# Changing an antibody Fv against a Mycobacterium branderi DUF4189 protein

The target was the DUF4189 domain-containing protein from Mycobacterium branderi.

Target sequence: MVVAKAVAVGPVAHADGTYGAIYARPGGPNWAISLGQPTPAKAEDRAMVSCNHIACDKKLAFTDCGALAQRGFDYYAASGPTQPAAESAALAGLPDSSIATSGCNGSSPREENFRS

Starting heavy and light chains, each numbered sequentially: VH: DVQLQESGPSLVKPSQTLSLTCSVTGDSITSDYWSWIRKFPGNRLEYMGYVNYHGGTNYNPSLKSRISITRDTSKNQYYLDLNSVTTEDTATYYCANIKGYYWGQGTLVTVSA VL: DIVLTQSPATLSVTPGNSVSLSCRASQSIYRDVHWYQQKSHESPRLLIKAATTRMSGIPSRFSGSGSGTDFTLSINSVETEDFGMYFCQQLDDNTLTFGGGTKLEIK

Folding the sequences together gives this model.
């Protein structure tokens, strides 16, 4: 028997998060994405820490889905209502690129970076 | 718009601690890395250190034993303490975000007996 | 520490002419170079980030190039408001070193 817990009053950080961020090091190999965070500041903090370089710069803050296109050490990030839409938008912004990472908010916090 | 303003004494005696405040308006200090930079007579710039999103710090190795950078998020301020100053610490001191988008106007601190 | 060597130390130019300022790193630093302008009695102003990206509001006569160890700031058709100091800064490691600067002055 699955025990369903009643929906908490107001925002509940343990349910899911709506904030994500993408950071990348212009001209270098570092990048990171943070997903499912409870605040924009937390999403940005996790992405910056995970990018792991002082020259990492915010490429995108997003609430739906986000994607990072990469061509060598050039980067372009875009958001969209779905992961395929975000990926298409990112690729369009950087010709001859490929997707380095992408994802959507709305679940537990997670992150990925260039070393994954 | 983000604005930074340095404040503190303009004259400090040798062996004392130089203490400066950077007041930040227009953005939260928890949303960026915040640094101190100084310009010596003769136009040489030196990075001194920064404080990050979590209050973690990084210091120029040449200053590591003498420098402390702290913050007070409730006042949206961050601080420089430089211990045991000498006349060689005479400089114009700037606060800036680490990306270099925002700079204070600078404050001249003279170290003299 | 990563050393940035700027040359020349002083560059005299007649307005309307073009110049190039050099910044050379003691080791490869990818594109982790910022270029700043500082006029007398002013704070530094970021012109170019990551070697090549011109900041918003910076005139198109400013451009940056290079990667690795050799970096160049170019100013096409220098204007009288461009005179002052120019610094490069490395952001490859957390020592965040500045170059010694190039003074751009009227010939």
């Amino acid at each position: 028997m699955v025990v369903a817990k009643a929906v908490a009053v107001g925002p509940v950080a343990h349910a899911d998060g709506t904030y994500g961020a993408i950071y990348a090091r212009p001209g270098g190999p570092n990048w990171a994405i943070s997903l499912g965070q409870p605040t924009p500041a937390k999403a940005e903090d996790r992405a910056m820490v995970s990018c792991n370089h002082i020259a990492c710069d915010k490429k995108l803050a997003f609430t739906d889905c986000g994607a990072l296109a990469q061509r060598g050490f050039d980067y372009y990030a875009a958001s969209g209502p779905t992961q395929p839409a975000a990926e298409s938008a990112a690729l369009a912004g950087l010709p001859d690129s490929s997707i380095a990472t992408s994802g959507c908010n709305g679940s537990s916090p997670r992150e990925e970076n260039f070393r994954s | 718009d983000v604005q930074l303003q340095e404040s503190g004494p303009s004259l400090v005696k040798p062996s004392q601690t130089l203490s400066l405040t950077c007041s930040v308006t227009g953005d939260s200090i928890t949303s960026d890395y915040w640094s101190w930079i100084r310009k010596f007579p003769g136009n040489r710039l030196e990075y001194m250190g920064y404080v990050n999103y979590h209050g973690g710090t990084n210091y120029n190795p040449s200053l590591k034993s003498r420098i402390s950078i702290t913050r007070d998020t409730s006042k949206n301020q961050y601080y420089l303490d430089l211990n045991s100053v000498t006349t060689e610490d005479t400089a114009t001191y700037y606060c800036a975000n680490i990306k270099g988008y925002y700079w204070g106007q600078g404050t001249l601190v003279t170290v003299s007996a | 520490d990563i050393v940035l060597t700027q040359s020349p130390a002083t560059l005299s130019v007649t307005p309307g002419n073009s110049v190039s300022l050099s910044c050379r790193a003691s080791q490869s630093i990818y594109r982790d170079v910022h270029w700043y302008q500082q006029k007398s009695h002013e704070s530094p102003r970021l012109l170019i980030k990551a070697a090549t990206t011109r900041m918003s509001g910076i005139p198109s006569r400013f451009s940056g190039s290079g990667s690795g160890t050799d970096f160049t700031l170019s100013i096409n058709s220098v204007e009288t408001e461009d005179f002052g100091m120019y610094f490069c800064q490395q952001l490859d490691d957390n020592t965040l070193t500045f170059g010694g600067g190039t003074k751009l002055e009227i010939k």

Nothing here was measured: both the structures and the effects on binding were computed predictions.

## Step 1: light Y30I+R31P+L91T+D93E

In CDR-L1, light Y30 rested against target R25, G28, P29 and F73, while light R31 touched target G27, hydrogen-bonded to the F73 backbone and salt-bridged D74. In CDR-L3, light L91 grazed target H53, I54 and A55, and light D93 grazed I54.

With these changes swapped in, the Fv ended up a far weaker predicted binder. No reliable pose emerged. Proline cannot keep arginine's salt bridge, but no single change could be blamed.

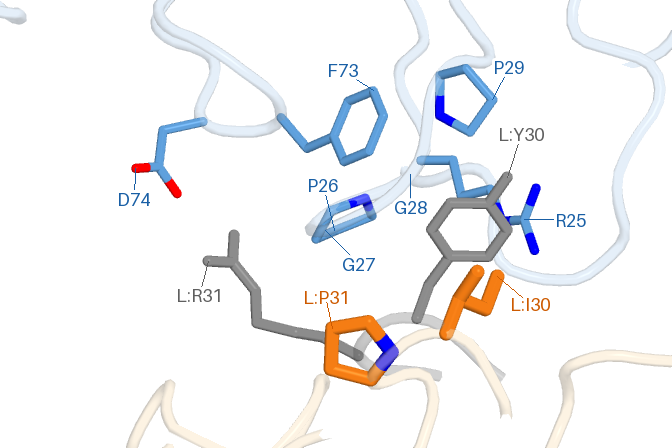
Light Y30I+R31P overlaid on the earlier pose near target R25, P29, F73 and D74, with old side chains gray, new ones orange and target residues blue. Throughout, dashed lines are the polar contacts of just the one model drawn; the text counts only contacts that most of the models share.

## Step 2: light Y30S+D32N+K49Q+L91F

Light Y30 and L91 changed again, along with light D32 and framework K49, which formed salt bridges to target R25 and D57 respectively.

The modelled interface became far weaker, and the Fv could not be placed with confidence. Removing an aromatic contact and those charge pairs together may have been too much.

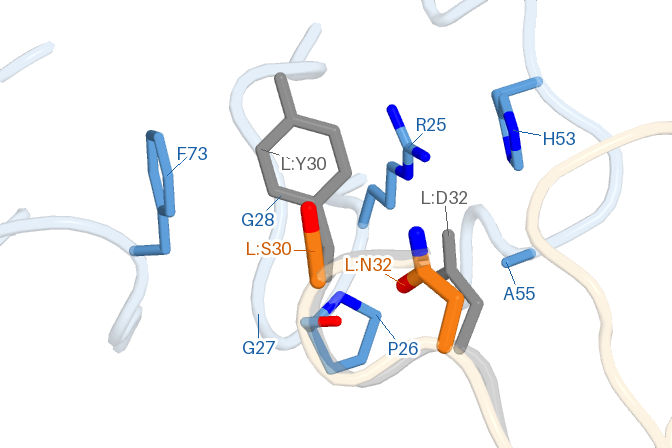
Light Y30S+D32N overlaid on the earlier pose near target R25, G28 and F73.

## Step 3: heavy Y53K

Heavy Y53, in CDR-H2, lay against M48 on a target helix.

Under Y53K, predicted binding was far worse. There was no dependable pose to inspect, but charged lysine probably made a poor substitute for a ring against nonpolar methionine.

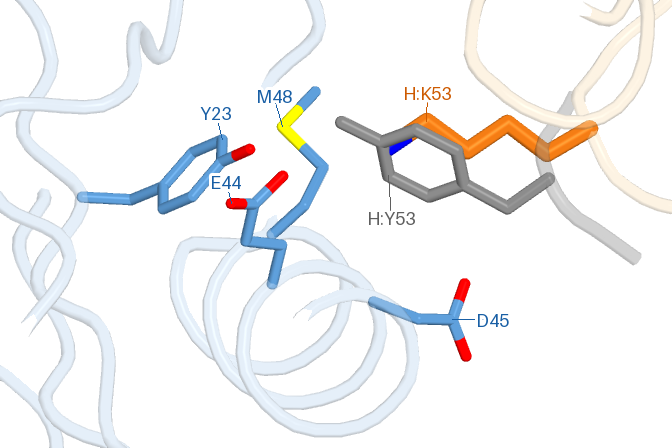
Heavy Y53K near target D45 and M48.

## Step 4: light D32S+D92N

Both aspartates formed salt bridges with target R25, and light D92 also made a backbone hydrogen bond to target H53.

Swapping in serine and asparagine gave a stronger predicted binder, which became the current lead. Both new residues hydrogen-bonded to target R25, and the H53 bond remained. Light R31 gained a backbone bond to target G27, while light Y30 lost its packing against R25. Neutral polar partners apparently sufficed for this target arginine.

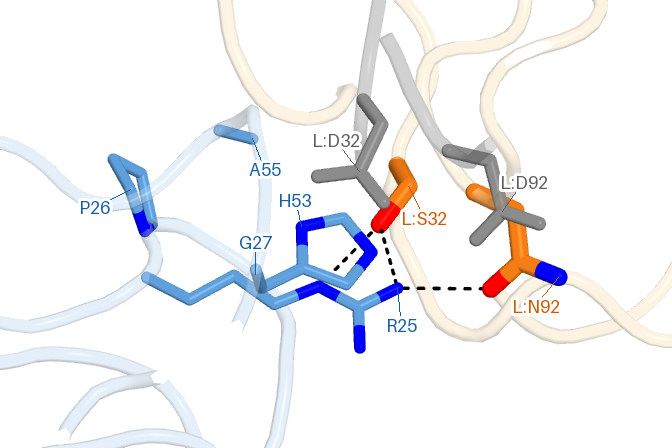
Light D32S+D92N near target R25 and H53.

## Step 5: light L91G

Light L91 only brushed target H53, I54 and A55.

Under L91G, the computed interface became far weaker, with no trustworthy pose. Such faint contacts did not explain the loss. Leucine may have supported the shape of CDR-L3, which flexible glycine could not.

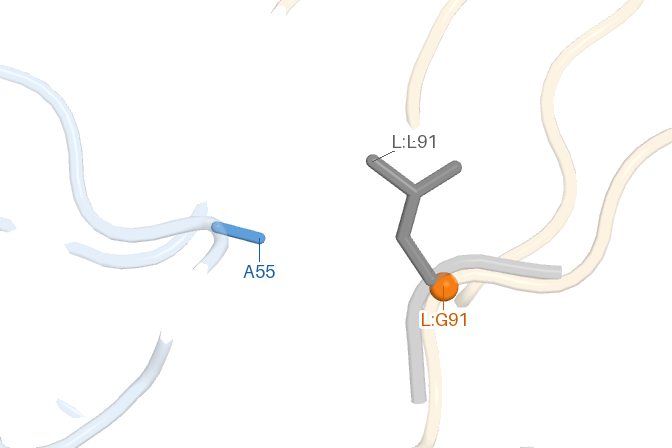
Light L91G overlaid on the earlier pose near target A55.

## Step 6: heavy Y33R+Y53F

Heavy Y33, in CDR-H1, leaned on target M48 and I54, and heavy Y53 on M48.

With this pair, expected binding was far worse. Heavy F53 still met target M48, but heavy R33 traded packing for hydrogen bonds to the target backbone at H53 and I54. That trade was the likelier cause, although it was not tested alone.

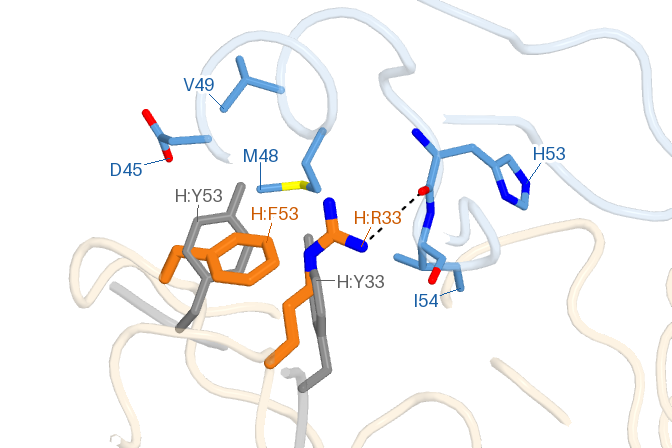
Heavy Y33R+Y53F near target M48, H53 and I54.

## Step 7: light R31H

Light R31 packed against target G27, hydrogen-bonded to the G27 and F73 backbones and paired with D74.

Histidine left the Fv a far weaker predicted binder, without a credible pose. Shorter and mostly neutral, it probably could not reproduce arginine's reach or salt bridge.

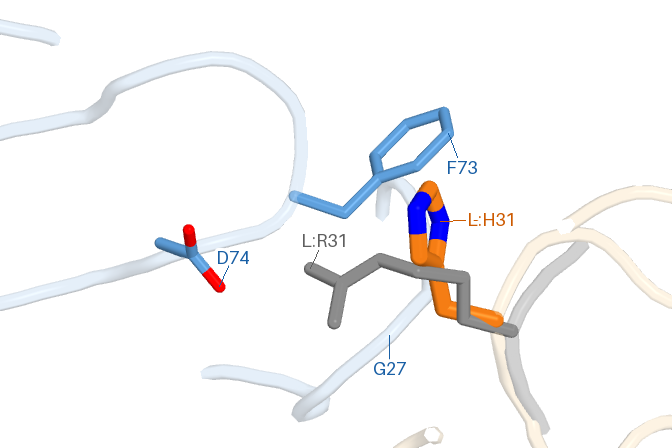
Light R31H near target G27, F73 and D74.

## Step 8: heavy H54R

Heavy H54, in CDR-H2, hydrogen-bonded to D45 on the target helix.

The modelled interface became neither clearly stronger nor weaker, so the current lead stayed. Arginine formed a salt bridge with target D45 but also approached positively charged R46. Attraction and repulsion may have roughly cancelled.

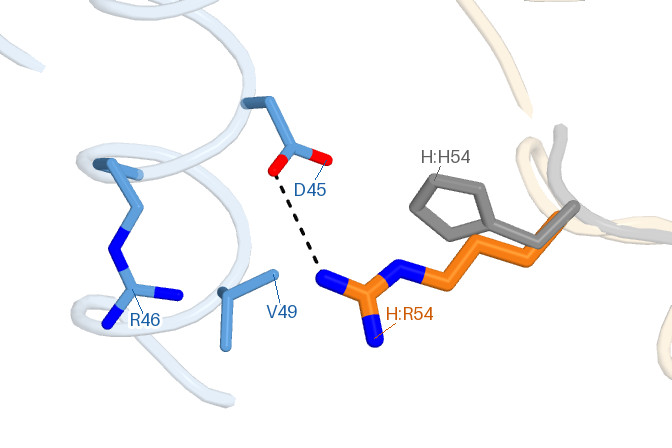
Heavy H54R near target D45, R46 and V49.

## Step 9: heavy Y53F+H54R and light Y30L+L96V

Heavy Y53 and H54 contacted target M48 and D45 respectively. Light Y30 lay against target P29 and F73, and light L96, in CDR-L3, against target I54.

Under these changes, predicted binding was better, and all were carried forward. Heavy F53 covered target D45, M48 and V49, while heavy R54 paired with D45 and touched V49, still near R46. The smaller light L30 and V96 only skimmed the target. Heavy Y50 and light L91 now packed against target I54, and light L91 gained a backbone bond to target H53, though heavy K99 lost a salt bridge to target D57.

The Fv may have settled more snugly against the helix and neighbouring loop, but the credit belonged to the whole set.

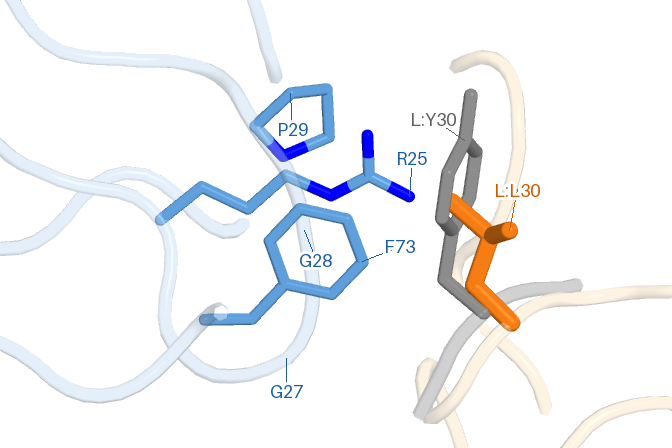
Light Y30L near target R25, P29 and F73.

## Step 10: heavy F53I and light N94D

Heavy F53 spanned target D45, M48 and V49. Light N94, in CDR-L3, touched target I54 and hydrogen-bonded to its backbone.

This swap produced a far weaker predicted binder. Heavy I53 lost target D45 and light D94 made no lasting contact, although heavy Y33 regained target M48. The missing ring, the new negative charge or both could have been responsible.

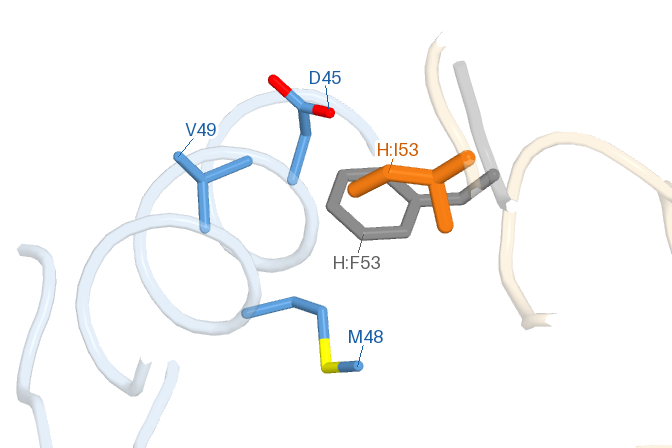
Heavy F53I near target D45, M48 and V49.

## Step 11: heavy Y101G and light L91K

Heavy Y101, in CDR-H3, touched and hydrogen-bonded to target D57. Light L91 contacted target H53 and I54.

The computed interface became far weaker, and no convincing pose was found. Deleting the tyrosine side chain and placing a charge beside nonpolar target I54 were both plausible causes.

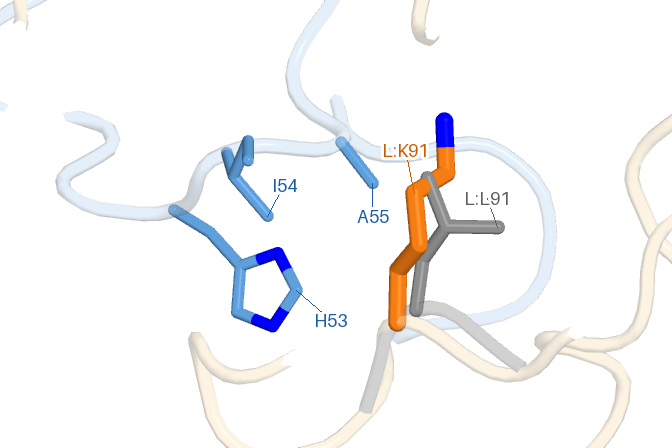
Light L91K near target H53, I54 and A55.

## Step 12: light N94W

Light N94 held target I54 through packing and a hydrogen bond to its backbone.

Under N94W, predicted binding was worse. Tryptophan spread across target N52, H53 and I54 but lacked the hydrogen bond. Its bulk may have fitted this loop poorly despite the wider contact.

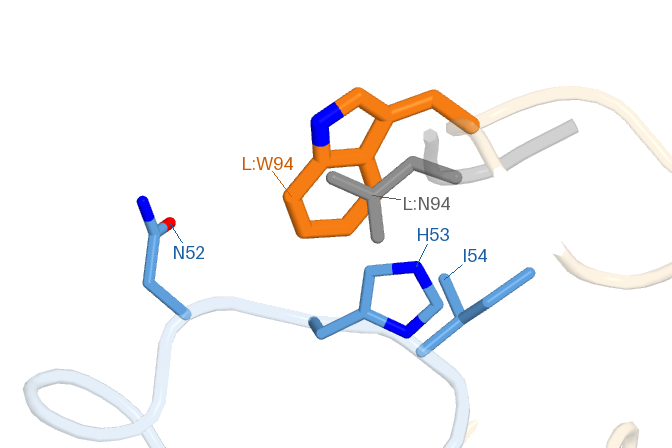
Light N94W near target N52, H53 and I54.

## Step 13: heavy N52H

Heavy N52, in CDR-H2, had no persistent target contact.

With histidine swapped in, the Fv was predicted to bind much like the current lead, and the change was not kept. Histidine also stayed off the target, which probably explained the tolerance, although packing lapsed between heavy F53 and target D45 and between light N94 and target I54.

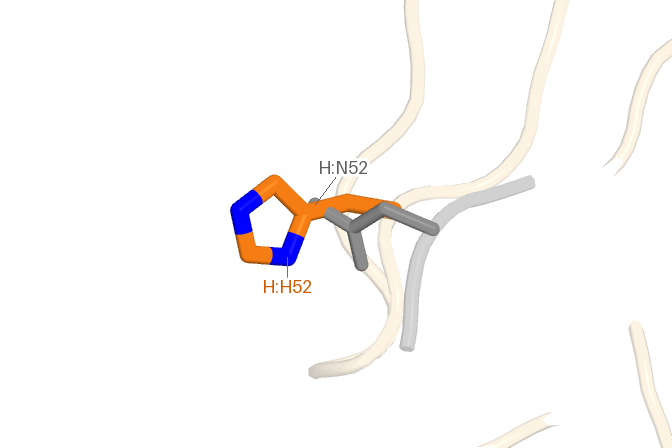
Heavy N52H, with no target residue close enough to draw.

## Step 14: heavy Y33K

Heavy Y33 rested against target I54.

Under Y33K, the modelled interface became far weaker. Lysine still reached target I54, but light N94 lost its contacts there and light L91 lost its bond to target H53. As in step 6, a flexible cation seemed a poor replacement for this ring.

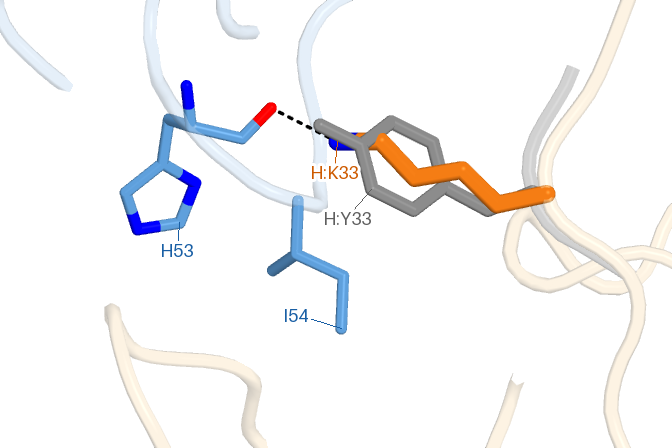
Heavy Y33K near target H53 and I54.

## Step 15: light D93T

Light D93 made a backbone hydrogen bond to target H53.

With threonine, expected binding was better, and this design became the current lead. Light T93 merely grazed target I54. Light L91 lost its H53 bond and I54 packing, and light N94 lost its bond to the I54 backbone. These contacts did not explain the gain, though shedding a charge may have made the loop easier to bury.

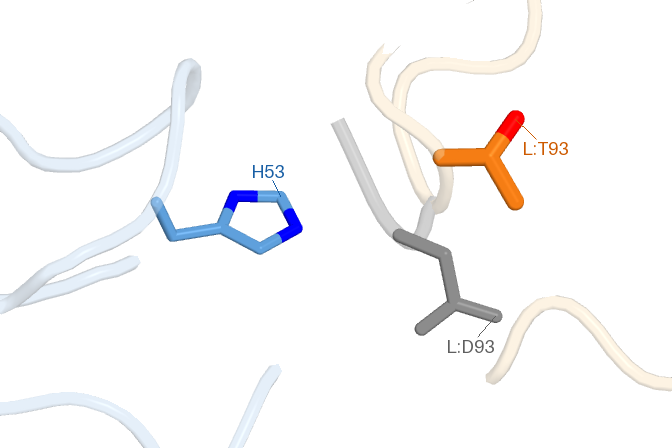
Light D93T near target H53.

## Step 16: heavy Y33L

In the current lead, heavy Y33 still lay against target I54.

Swapping in leucine gave a weaker predicted binder. Leucine kept that contact, but heavy R54 lost target V49, and heavy K99 exchanged packing against target D57 for a salt bridge. Hydrophobicity alone apparently could not replace tyrosine's size and shape.

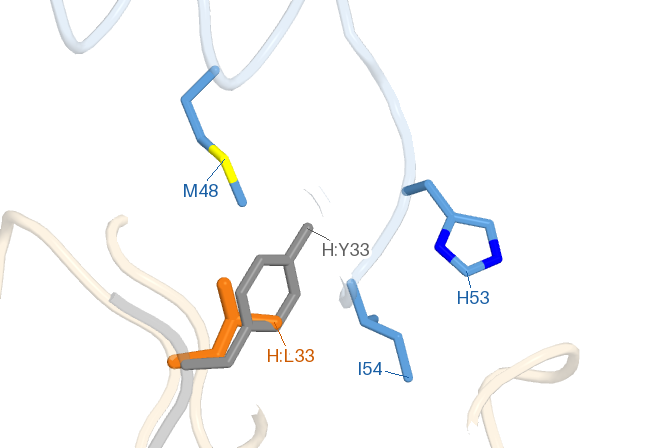
Heavy Y33L near target M48, H53 and I54.

## Step 17: heavy Y33F and light L91Y

Heavy Y33 packed against target I54, while light L91 lightly touched target H53 and I54.

Under this pair, the computed interface became weaker. Heavy F33 met target M48 and I54, and light Y91 made hydrogen bonds involving backbone atoms with target P26 and H53 and touched A55. Heavy R54 again lost target V49. The added contacts did not explain the decline, which could have come from either change.

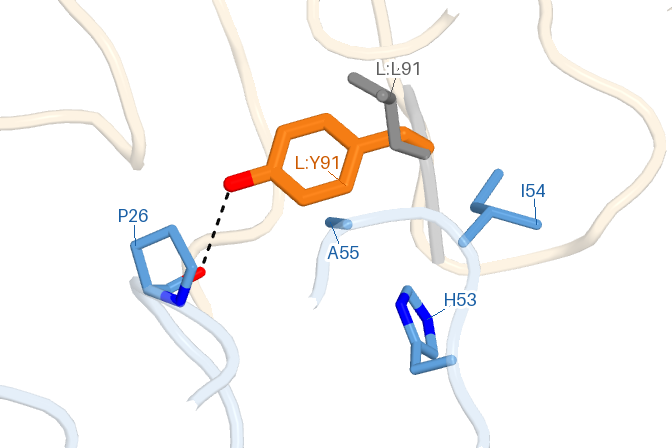
Light L91Y near target P26, H53, I54 and A55.

## The final design

The best design came from step 15, with far better predicted binding than the start and a confidently modelled interface. It carried heavy Y53F+H54R and light Y30L+D32S+D92N+D93T+L96V.

Final sequences: VH: DVQLQESGPSLVKPSQTLSLTCSVTGDSITSDYWSWIRKFPGNRLEYMGYVNFRGGTNYNPSLKSRISITRDTSKNQYYLDLNSVTTEDTATYYCANIKGYYWGQGTLVTVSA VL: DIVLTQSPATLSVTPGNSVSLSCRASQSILRSVHWYQQKSHESPRLLIKAATTRMSGIPSRFSGSGSGTDFTLSINSVETEDFGMYFCQQLNTNTVTFGGGTKLEIK

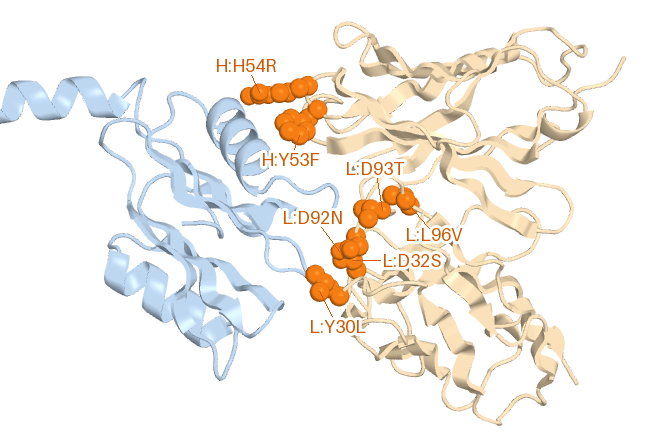
The final complex, with the target pale blue, the binder pale orange and side chains that differ from the start as orange spheres.

## What this target wanted from a binder

The predictions favored nonpolar cover for target I54 from heavy Y33, Y50 and I98, and an aromatic ring at heavy 53 against target M48 and V49. Heavy R54 paired with target D45 but brought no clear gain alone.

They also favored positive partners for the target's other interface aspartates: light R31 for D74 and light K49 for D57, with heavy K99 and Y101 alongside. Near target R25, neutral polar light S32 and N92 were jointly preferred to aspartates. Threonine likewise beat aspartate at light 93, and leucine at light 30 sufficed against target F73.

The predictions argued against positive charge at heavy 33 or 53, leucine at heavy 33, histidine at light 31 and tryptophan at light 94. They also favored keeping light L91 despite its faint contacts, although only glycine was tested there alone.